Redesigning a minibinder for a DUF3305 protein

The target is a DUF3305 domain-containing protein from Gammaproteobacteria.

Target sequence: MQQLDEHKLLQKDESIWPIAFRLVSEEKQVGRWTTLSWTIEDVVLYDQDRVHEIDESKGSYERLLTLYRDERTDYRFNLSSQDPHLFIVCEEENEQLSPLLITAAQSVASSYMDGDYQVLHIKTPLPVQAWMEAFIGRHGELIEFKRKRCKDKKGRSSGN

Starting binder sequence: QSEYERMWRILQRMVKELRKYLKNDEFYEELKEFAKELLKEGIDEYEAFNLMRSFAKKLRKAQ

The predicted pose of the binder on its target:
């Protein structure tokens, strides 16, 4: 599950990229009302040559962007858009927002829009876009090769 | 044009779904008005979802 891999795999590989960011709130004027709006700031991609510094007391977090083979259609849709983006699904409790997961799949993000969540988004950094392209290319060939042996099963699979 | 109409339908759906958090018609009318104002902001459906739910929670606390 995505949550189980989040803090134990603080390394980048072919399907996992740790991404750091900060959650920021501000007041927004809408008509005659003032409301609270949340944004993502200070996005940093994991780089093995640099030490990651996370200060959750300042609203900074790190989550693992994980690619799954059964989500490749969503990644292609995302990358083909005019403005590729990543989604950060957050829970809100007592005026505080905390990130639950980060995903490149719109269908995953949309599944949270019926609950007590906020879905924030950021532009997909160009290195992440290239990384997603590589993932699709790799697993597209593997899926055709493996169709004769694998049973069609709904579910998420992480991996190469 | 068609994006404007799509956003309006999304916002109207949210108004109906959020009705269950509101005890009276005055707050429900405020929620509807808020949705109309959000439409003017030209925001995407994720931001609309976030702001609509945040507003409804504020109204709920005021009940």
């Amino acid at each position: 599950m995505q949550q189980l891999d989040e803090h134990k795999l603080l390394q980048k590989d072919e399907s996992i990229w740790p991404i750091a960011f900060r959650l920021v709130s501000e007041e927004k004027q809408v008509g005659r009302w003032t409301t609270l709006s949340w944004t993502i700031e200070d996005v940093v991609l994991y780089d093995q040559d640099r030490v990651h510094e996370i200060d959750e007391s300042k609203g900074s977090y790190e989550r693992l962007l994980t690619l799954y083979r059964d989500e490749r259609t969503d990644y292609r849709f995302n990358l083909s858009s005019q403005d590729p983006h990543l989604f950060i699904v957050c829970e809100e409790e007592n005026e505080q927002l905390s990130p639950l997961l980060i995903t490149a799949a719109q269908s995953v993000a949309s599944s949270y829009m019926d609950g007590d969540y906020q879905v924030l988004h950021i532009k997909t950094p160009l290195p992440v876009q290239a990384w997603m392209e590589a993932f699709i290319g790799r697993h597209g060939e593997l899926i055709e090769f493996k169709r004769k042996r694998c049973k069609d099963k709904k579910g998420r699979s992480s991996g190469n | 044009q068609s994006e404007y109409e799509r956003m309006w339908r999304i916002l109207q759906r949210m108004v109906k779904e959020l009705r269950k958090y509101l005890k009276n018609d005055e707050f429900y009318e405020e929620l509807k008005e808020f949705a109309k104002e959000l439409l003017k902001e030209g925001i995407d459906e994720y931001e609309a979802f976030n702001l609509m739910r945040s507003f409804a929670k504020k109204l709920r606390k005021a009940q």

All structures and binding outcomes described here are computed, not measured.

1. Is the design with p.Asp44Gly, p.Tyr46Met and p.Lys57Ala predicted to bind less well than the starting binder? No, better. Gly44 lets go of target His121, while the flexible Met46 still lies against target Phe87, Val119 and His121. Ala57 trades a salt bridge to target Glu92 for simple packing. Binder helix 1 now engages, with Leu18 on target Gly115 and Lys20 and Tyr21 at target Asp116, which may outweigh the losses. No one replacement can be credited, and all three carry forward as the running best.

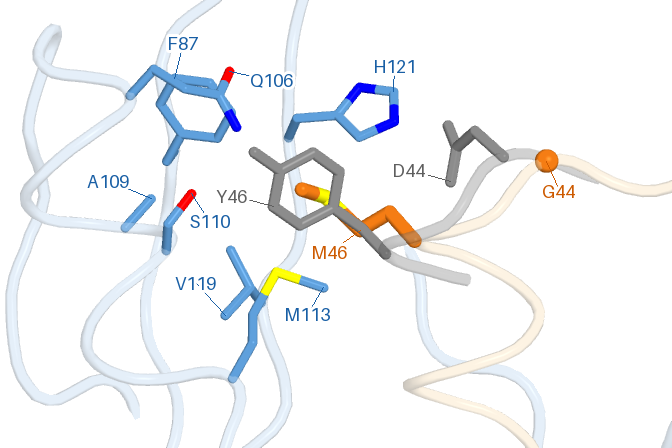
p.Tyr46Met and p.Asp44Gly near target Phe87, Val119 and His121, with old side chains gray, new ones orange and target residues blue. Only one of the repeated predictions is pictured each time, with dashes for its possible hydrogen bonds; the text goes by what most predictions agree on, which may be fewer bonds.

2. Would p.Leu38Met with p.Asn50Arg bind more weakly than the running best, or more strongly? Far more weakly, by prediction. Met38 keeps the contact with target Val30, so suspicion falls on position 50 in helix 3. The compact asparagine hydrogen-bonds to target Gln118 and the Val119 backbone, whereas the long arginine reaches the backbone of target Trp38. The binder shifts and loses helix 1 contacts.

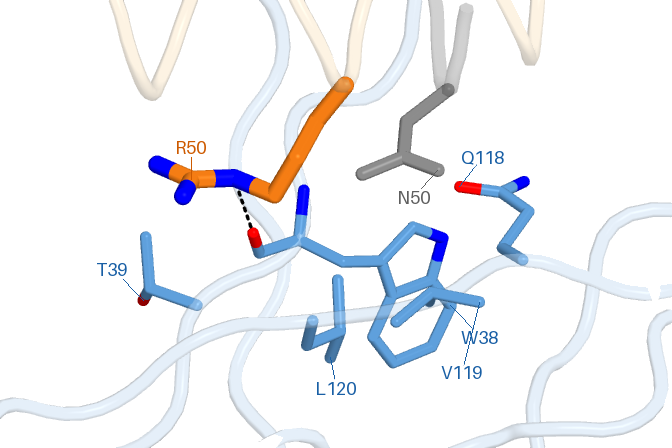
p.Asn50Arg with target Trp38, Gln118, Val119 and Leu120.

3. Judge p.Lys20Asn with p.Ala57Gly: does predicted binding drop? Yes, sharply. The short, neutral Asn20 cannot keep the salt bridge to target Asp116, and Gly57 leaves target Glu92 as the binder moves. Glycine may also loosen helix 3.

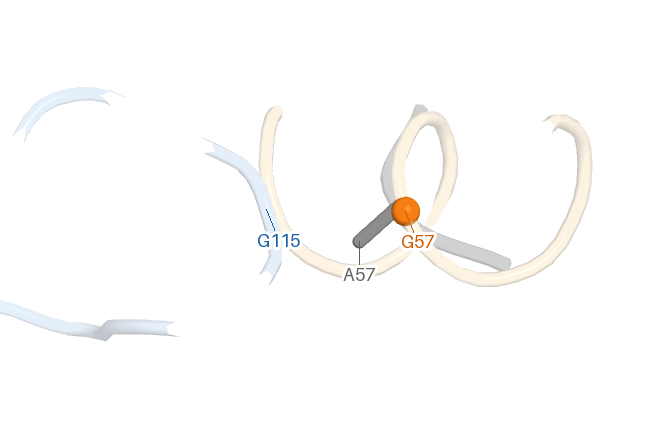
p.Ala57Gly near target Gly115, with the old binder laid onto the new pose.

4. Is the design with p.Glu37Gln, p.Arg53Lys and p.Ala57Arg an improvement or a regression? A predicted regression. Gln37 exchanges target Trp33 for Val30. Lys53 bonds to the target backbone but lacks arginine's salt bridge to target Glu92. In the shifted complex, Arg57 pairs with target Asp116, perhaps displacing binder Lys20 and Tyr21, which both lose that partner.

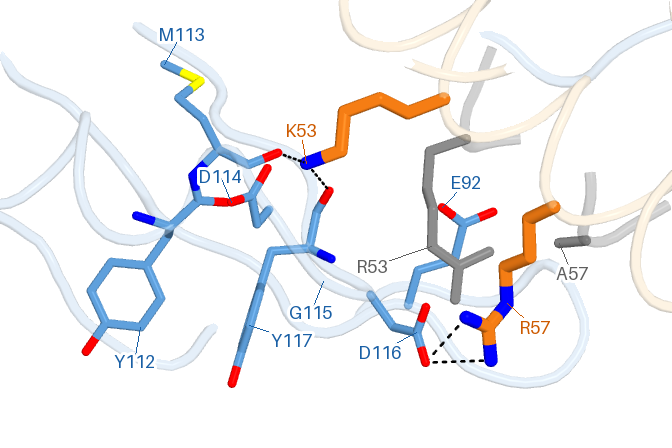
p.Arg53Lys and p.Ala57Arg with target Glu92, Met113 and Asp116.

5. Do p.Met14Phe and p.Glu17Arg make this a weaker binder? No, predicted binding is about the same. In helix 1, Phe14 only grazes the target, as methionine does. Arg17 lies against target Asp114 and bonds to the Met113 backbone, plausibly suiting this acidic loop better than glutamate. Lost packing at target His121 and Glu92 may offset that, and the running best stays.

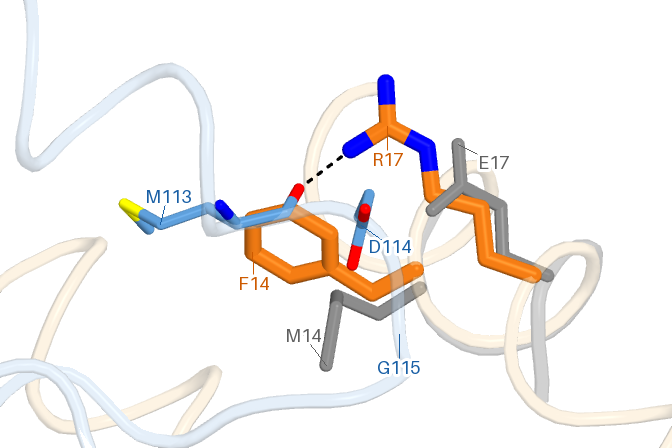
p.Glu17Arg and p.Met14Phe beside target Met113, Asp114 and Gly115.

6. Is the design with p.Tyr21Asn and p.Glu33Val expected to bind less well than the running best? Yes, less well. Val33 still rests on target Trp33, but Asn21 seems too short to reproduce tyrosine's hydrogen bond to target Asp116. The neighboring salt bridge from binder Lys20 goes too.

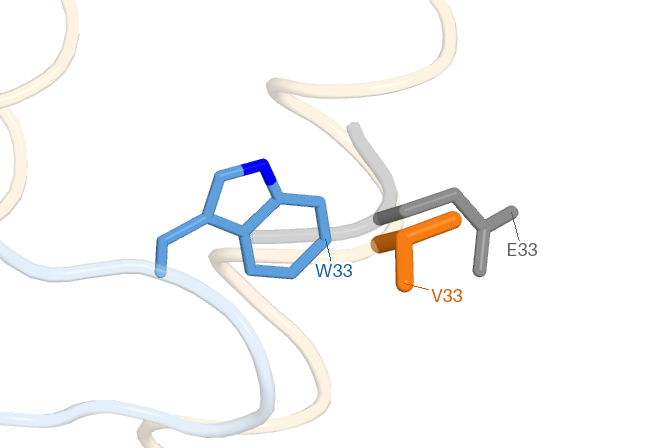
p.Glu33Val beside target Trp33.

7. Would p.Glu17Arg with p.Phe34Val bind more weakly or more strongly? Probably neither, as the predictions are roughly equal. Arg17 again meets target Asp114. In helix 2, Phe34 spans target Val30, Trp33 and Thr35, while the smaller valine reaches only Trp33. Gain and loss may cancel, or both may be minor. Neither replacement is kept.

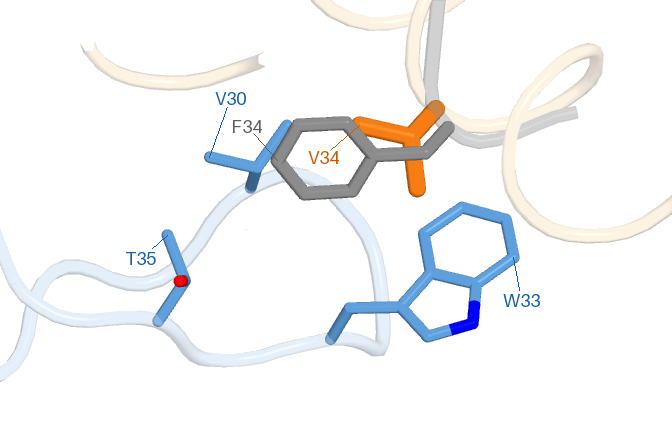
p.Phe34Val with target Val30, Trp33 and Thr35.

8. Judge p.Asn50Thr, p.Arg53Tyr and p.Lys58Tyr together: does modelled binding drop? Yes, steeply. The binder moves, putting Thr50 on target Leu120 and Tyr53 on target Val119 and His121, while Tyr58 finds no lasting partner. The new contacts apparently cannot replace helix 3's polar links to target Gln118, Val119, Glu92 and Thr34.

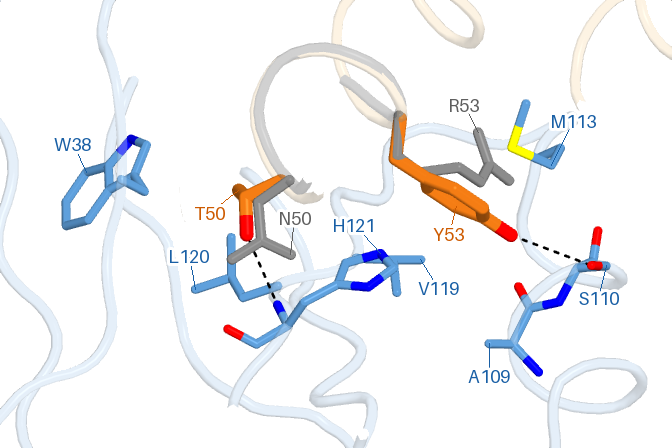
p.Arg53Tyr and p.Asn50Thr near target Val119, Leu120 and His121, with the old binder laid onto the new pose.

9. Is the design with p.Phe49Leu, p.Ala57Arg and p.Lys58Gln an improvement or a regression? A large predicted regression. Leu49 loses the aromatic ring's contact with target Met113, and Gln58 bonds to target Thr35 instead of Thr34. Arg57 bridges to target Glu92 and Asp116, but binder Lys20 and Tyr21 release Asp116, as in design 4. A new salt bridge may come at an existing one's expense.

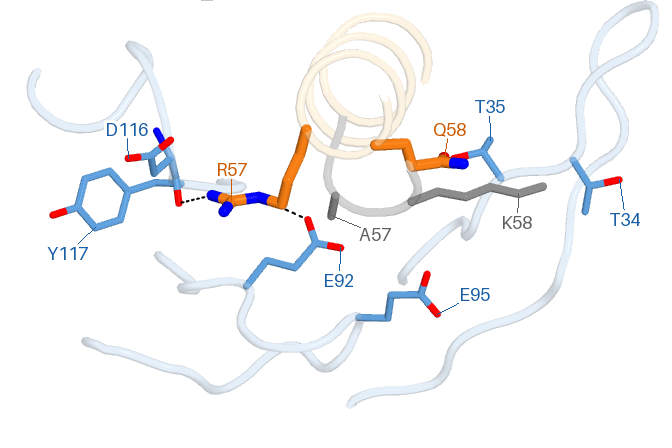
p.Ala57Arg and p.Lys58Gln with target Thr34, Thr35, Glu92 and Asp116.

10. Do p.Asn50Tyr, p.Ser54Tyr and p.Lys58Tyr make this a weaker binder? Yes, it is predicted to be much weaker. Tyr50 bonds to the backbone of target Leu36 and Trp38 instead of Val119. Tyr54 retains target Leu36 and Gln118 as neighbors without serine's hydrogen bonds, and Tyr58 loses target Thr34. The binder shifts, suggesting that the rings are too bulky for this face of helix 3.

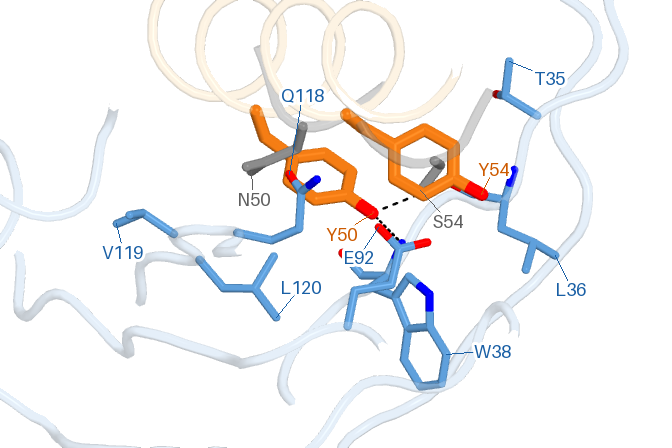
p.Asn50Tyr and p.Ser54Tyr with target Leu36, Trp38, Gln118 and Leu120.

11. Is the design with p.Glu17Ala, p.Tyr21Trp and p.Ser54Tyr predicted to bind less well than the running best? Yes, far less well. Ala17 gives up only a glancing contact, but Trp21 loses the hydrogen bond to target Asp116. Tyr54 leans on target Thr35 and Leu36 without serine's bonds. Larger rings seem poor substitutes for these well-placed hydroxyls.

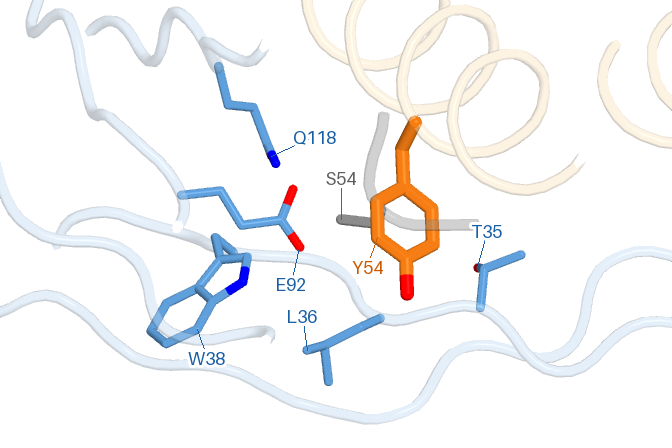
p.Ser54Tyr with target Thr35, Leu36 and Gln118.

12. Would p.Lys20Ala with p.Phe34Ser bind more weakly or more strongly? Much more weakly, the prediction says. No reliable binding arrangement emerges, so the new contacts are unknown. Removing both the charge facing target Asp116 and the nonpolar cover for target Val30 and Trp33 plausibly undermines two separate patches.

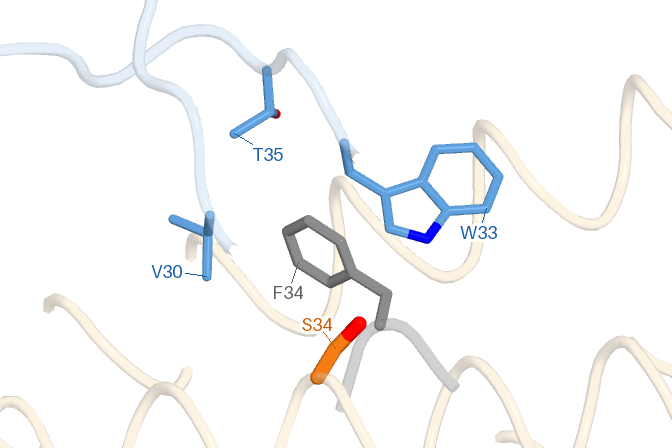
p.Phe34Ser with target Val30, Trp33 and Thr35.

13. Judge p.Phe34Leu with p.Phe55Pro: does computed binding drop? Yes, greatly, and the binder again cannot be placed with confidence. In the running best, both phenylalanines press on target Trp33 and Thr35. Since valine is tolerated at position 34 in design 7, proline is the likelier cause: it removes a ring and probably disrupts helix 3.

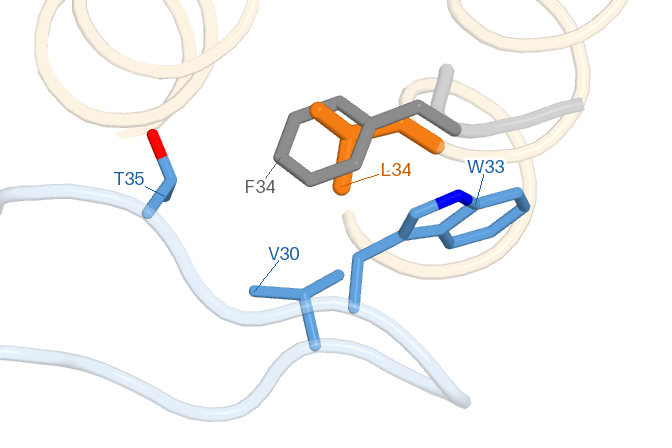
p.Phe34Leu near target Val30, Trp33 and Thr35, with the variant laid onto the earlier design's pose.

14. Is the design with p.Arg13Ile, p.Tyr21Leu and p.Leu38Ala an improvement or a regression? A large regression in predicted binding. Position 13 has little contact to lose. Leu21, however, has no hydroxyl for target Asp116, and the small Ala38 hardly reaches target Val30. Either loss could matter, as could the disappearance of binder Lys20's salt bridge.

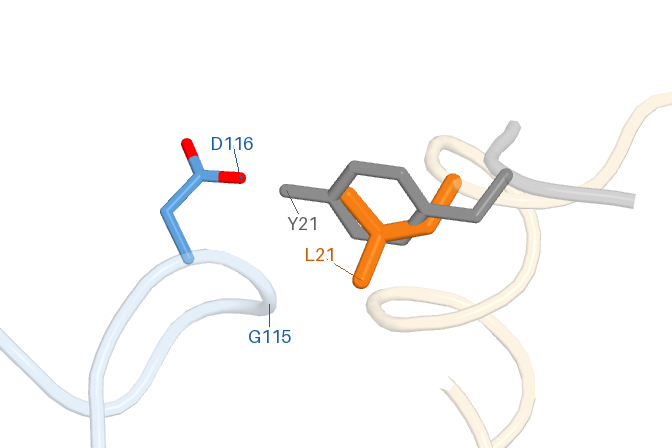
p.Tyr21Leu beside target Gly115 and Asp116.

15. Do p.Ile10Arg and p.Glu17Arg make this a weaker binder? No, a stronger one is predicted, and both replacements enter the running best. Arg17 settles against target Asp114, which glutamate only brushes. Binder Met14 joins it there, and binder Glu30 gains a hydrogen bond to target Trp33. Position 10 has no lasting contact before or after. Extra positive charge on helix 1 may suit the acidic target loop, but designs 5 and 7 carry Arg17 without a gain, and the contacts do not fully explain the difference.

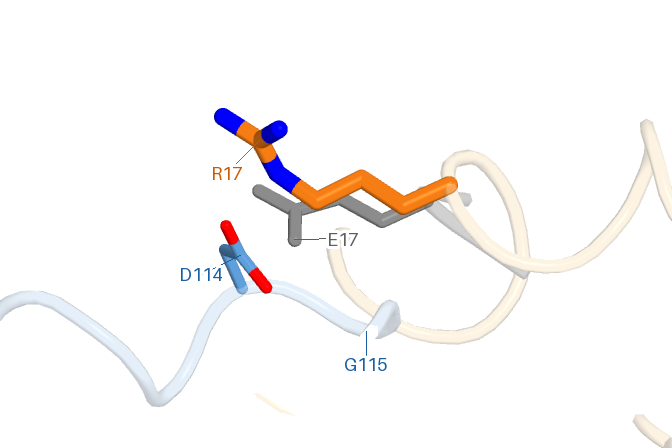
p.Glu17Arg beside target Asp114 and Gly115.

16. Is the design with p.Glu30Ile and p.Leu51Lys expected to bind less well than the new running best? Yes, far less well. Ile30 touches target Trp33 but loses the hydrogen bond. Leu51 nestles against target Lys28 and Ser37, whereas Lys51 bonds to target Thr35 and Ser37. A positive charge so near target Lys28 may be unfavorable.

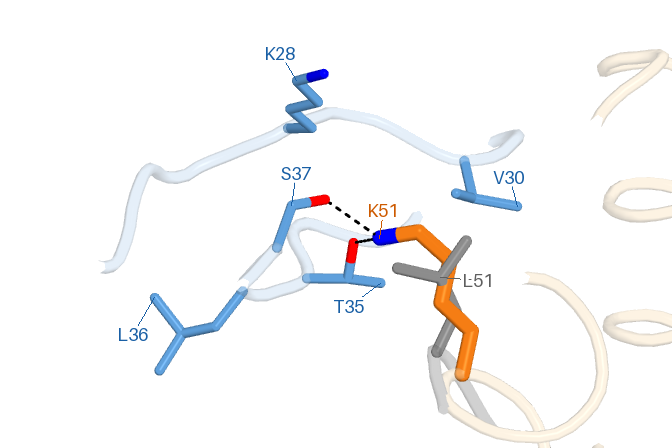
p.Leu51Lys with target Lys28, Thr35 and Ser37.

17. Would p.Arg53Asn with p.Ser54Tyr bind more weakly or more strongly? Far more weakly, as modelled. Asn53 bonds to the backbone of target Gly115 and Tyr117 but has no charge for target Glu92. Tyr54 again forfeits serine's hydrogen bonds, and binder Met14 and Leu18 lose their packing, perhaps because the ring props the partners apart.

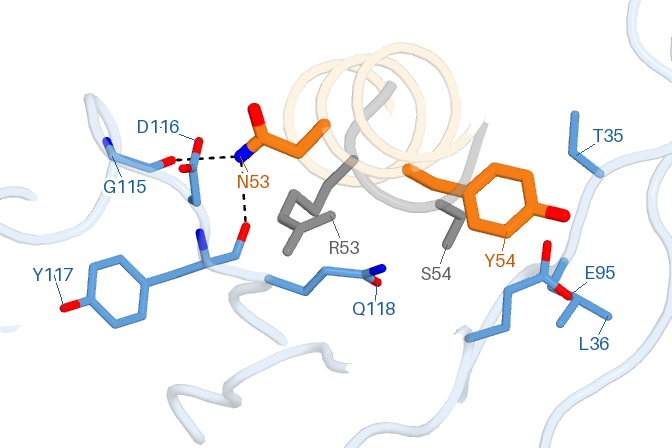
p.Ser54Tyr and p.Arg53Asn with target Thr35, Leu36, Gly115 and Tyr117.

18. Judge p.Tyr21Asn with p.Asn50Leu: does predicted binding drop? Yes, heavily. Asn21 loses target Asp116. Leu50 is close to asparagine in size but lacks its amide, and it rests on target Leu120 without the bonds to target Gln118 and Val119. The fall is larger than in design 6, which hints that position 50 adds to the cost, although the backgrounds differ.

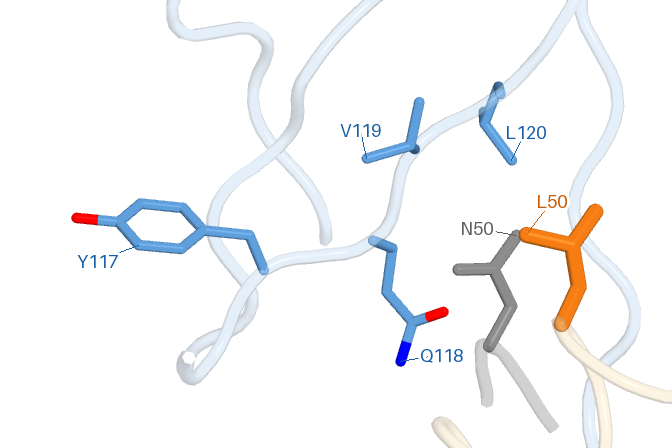
p.Asn50Leu with target Gln118, Val119 and Leu120.

Design 15 is the best overall, carrying p.Ile10Arg, p.Glu17Arg, p.Asp44Gly, p.Tyr46Met and p.Lys57Ala. It is predicted to bind far better than the starting binder, with a confidently modelled interface.

Final sequence: QSEYERMWRRLQRMVKRLRKYLKNDEFYEELKEFAKELLKEGIGEMEAFNLMRSFAAKLRKAQ

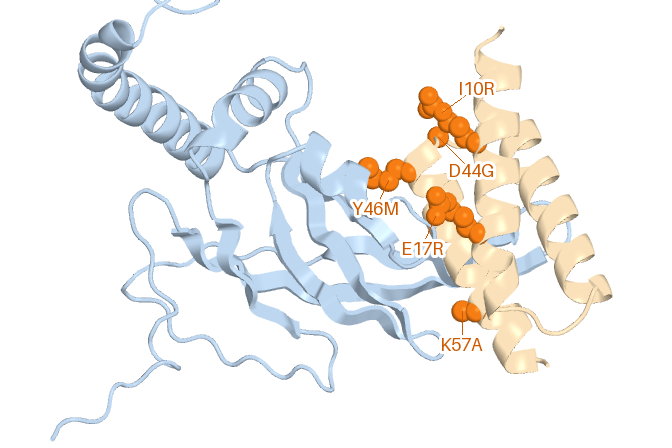
The final complex, with the target pale blue, the binder pale orange and side chains that differ from the start as orange spheres.

Because the replacements come in groups, preferences at single positions are inferences. On binder helix 3, the predictions favor compact hydrogen-bonding residues, Asn50 and Ser54, against target Gln118, Val119 and Leu36. They also favor long, positive Arg53 and Lys58 for target Glu92 and Thr34, nonpolar packing from Met46, Phe49, Leu51 and Phe55, and a small Ala57.

On helix 1, they favor Lys20's charge and Tyr21's hydroxyl for target Asp116, along with arginines at 10 and 17 together. On helix 2, they favor nonpolar residues at 34 and 38 over target Val30 and Trp33, with binder Glu30 bonding to that tryptophan. They argue against replacing binder Asn50, tyrosine at 54 or 58, lysine at 51, arginine at 57, proline at 55, and changes that draw helix 1 away from the target's acidic loop.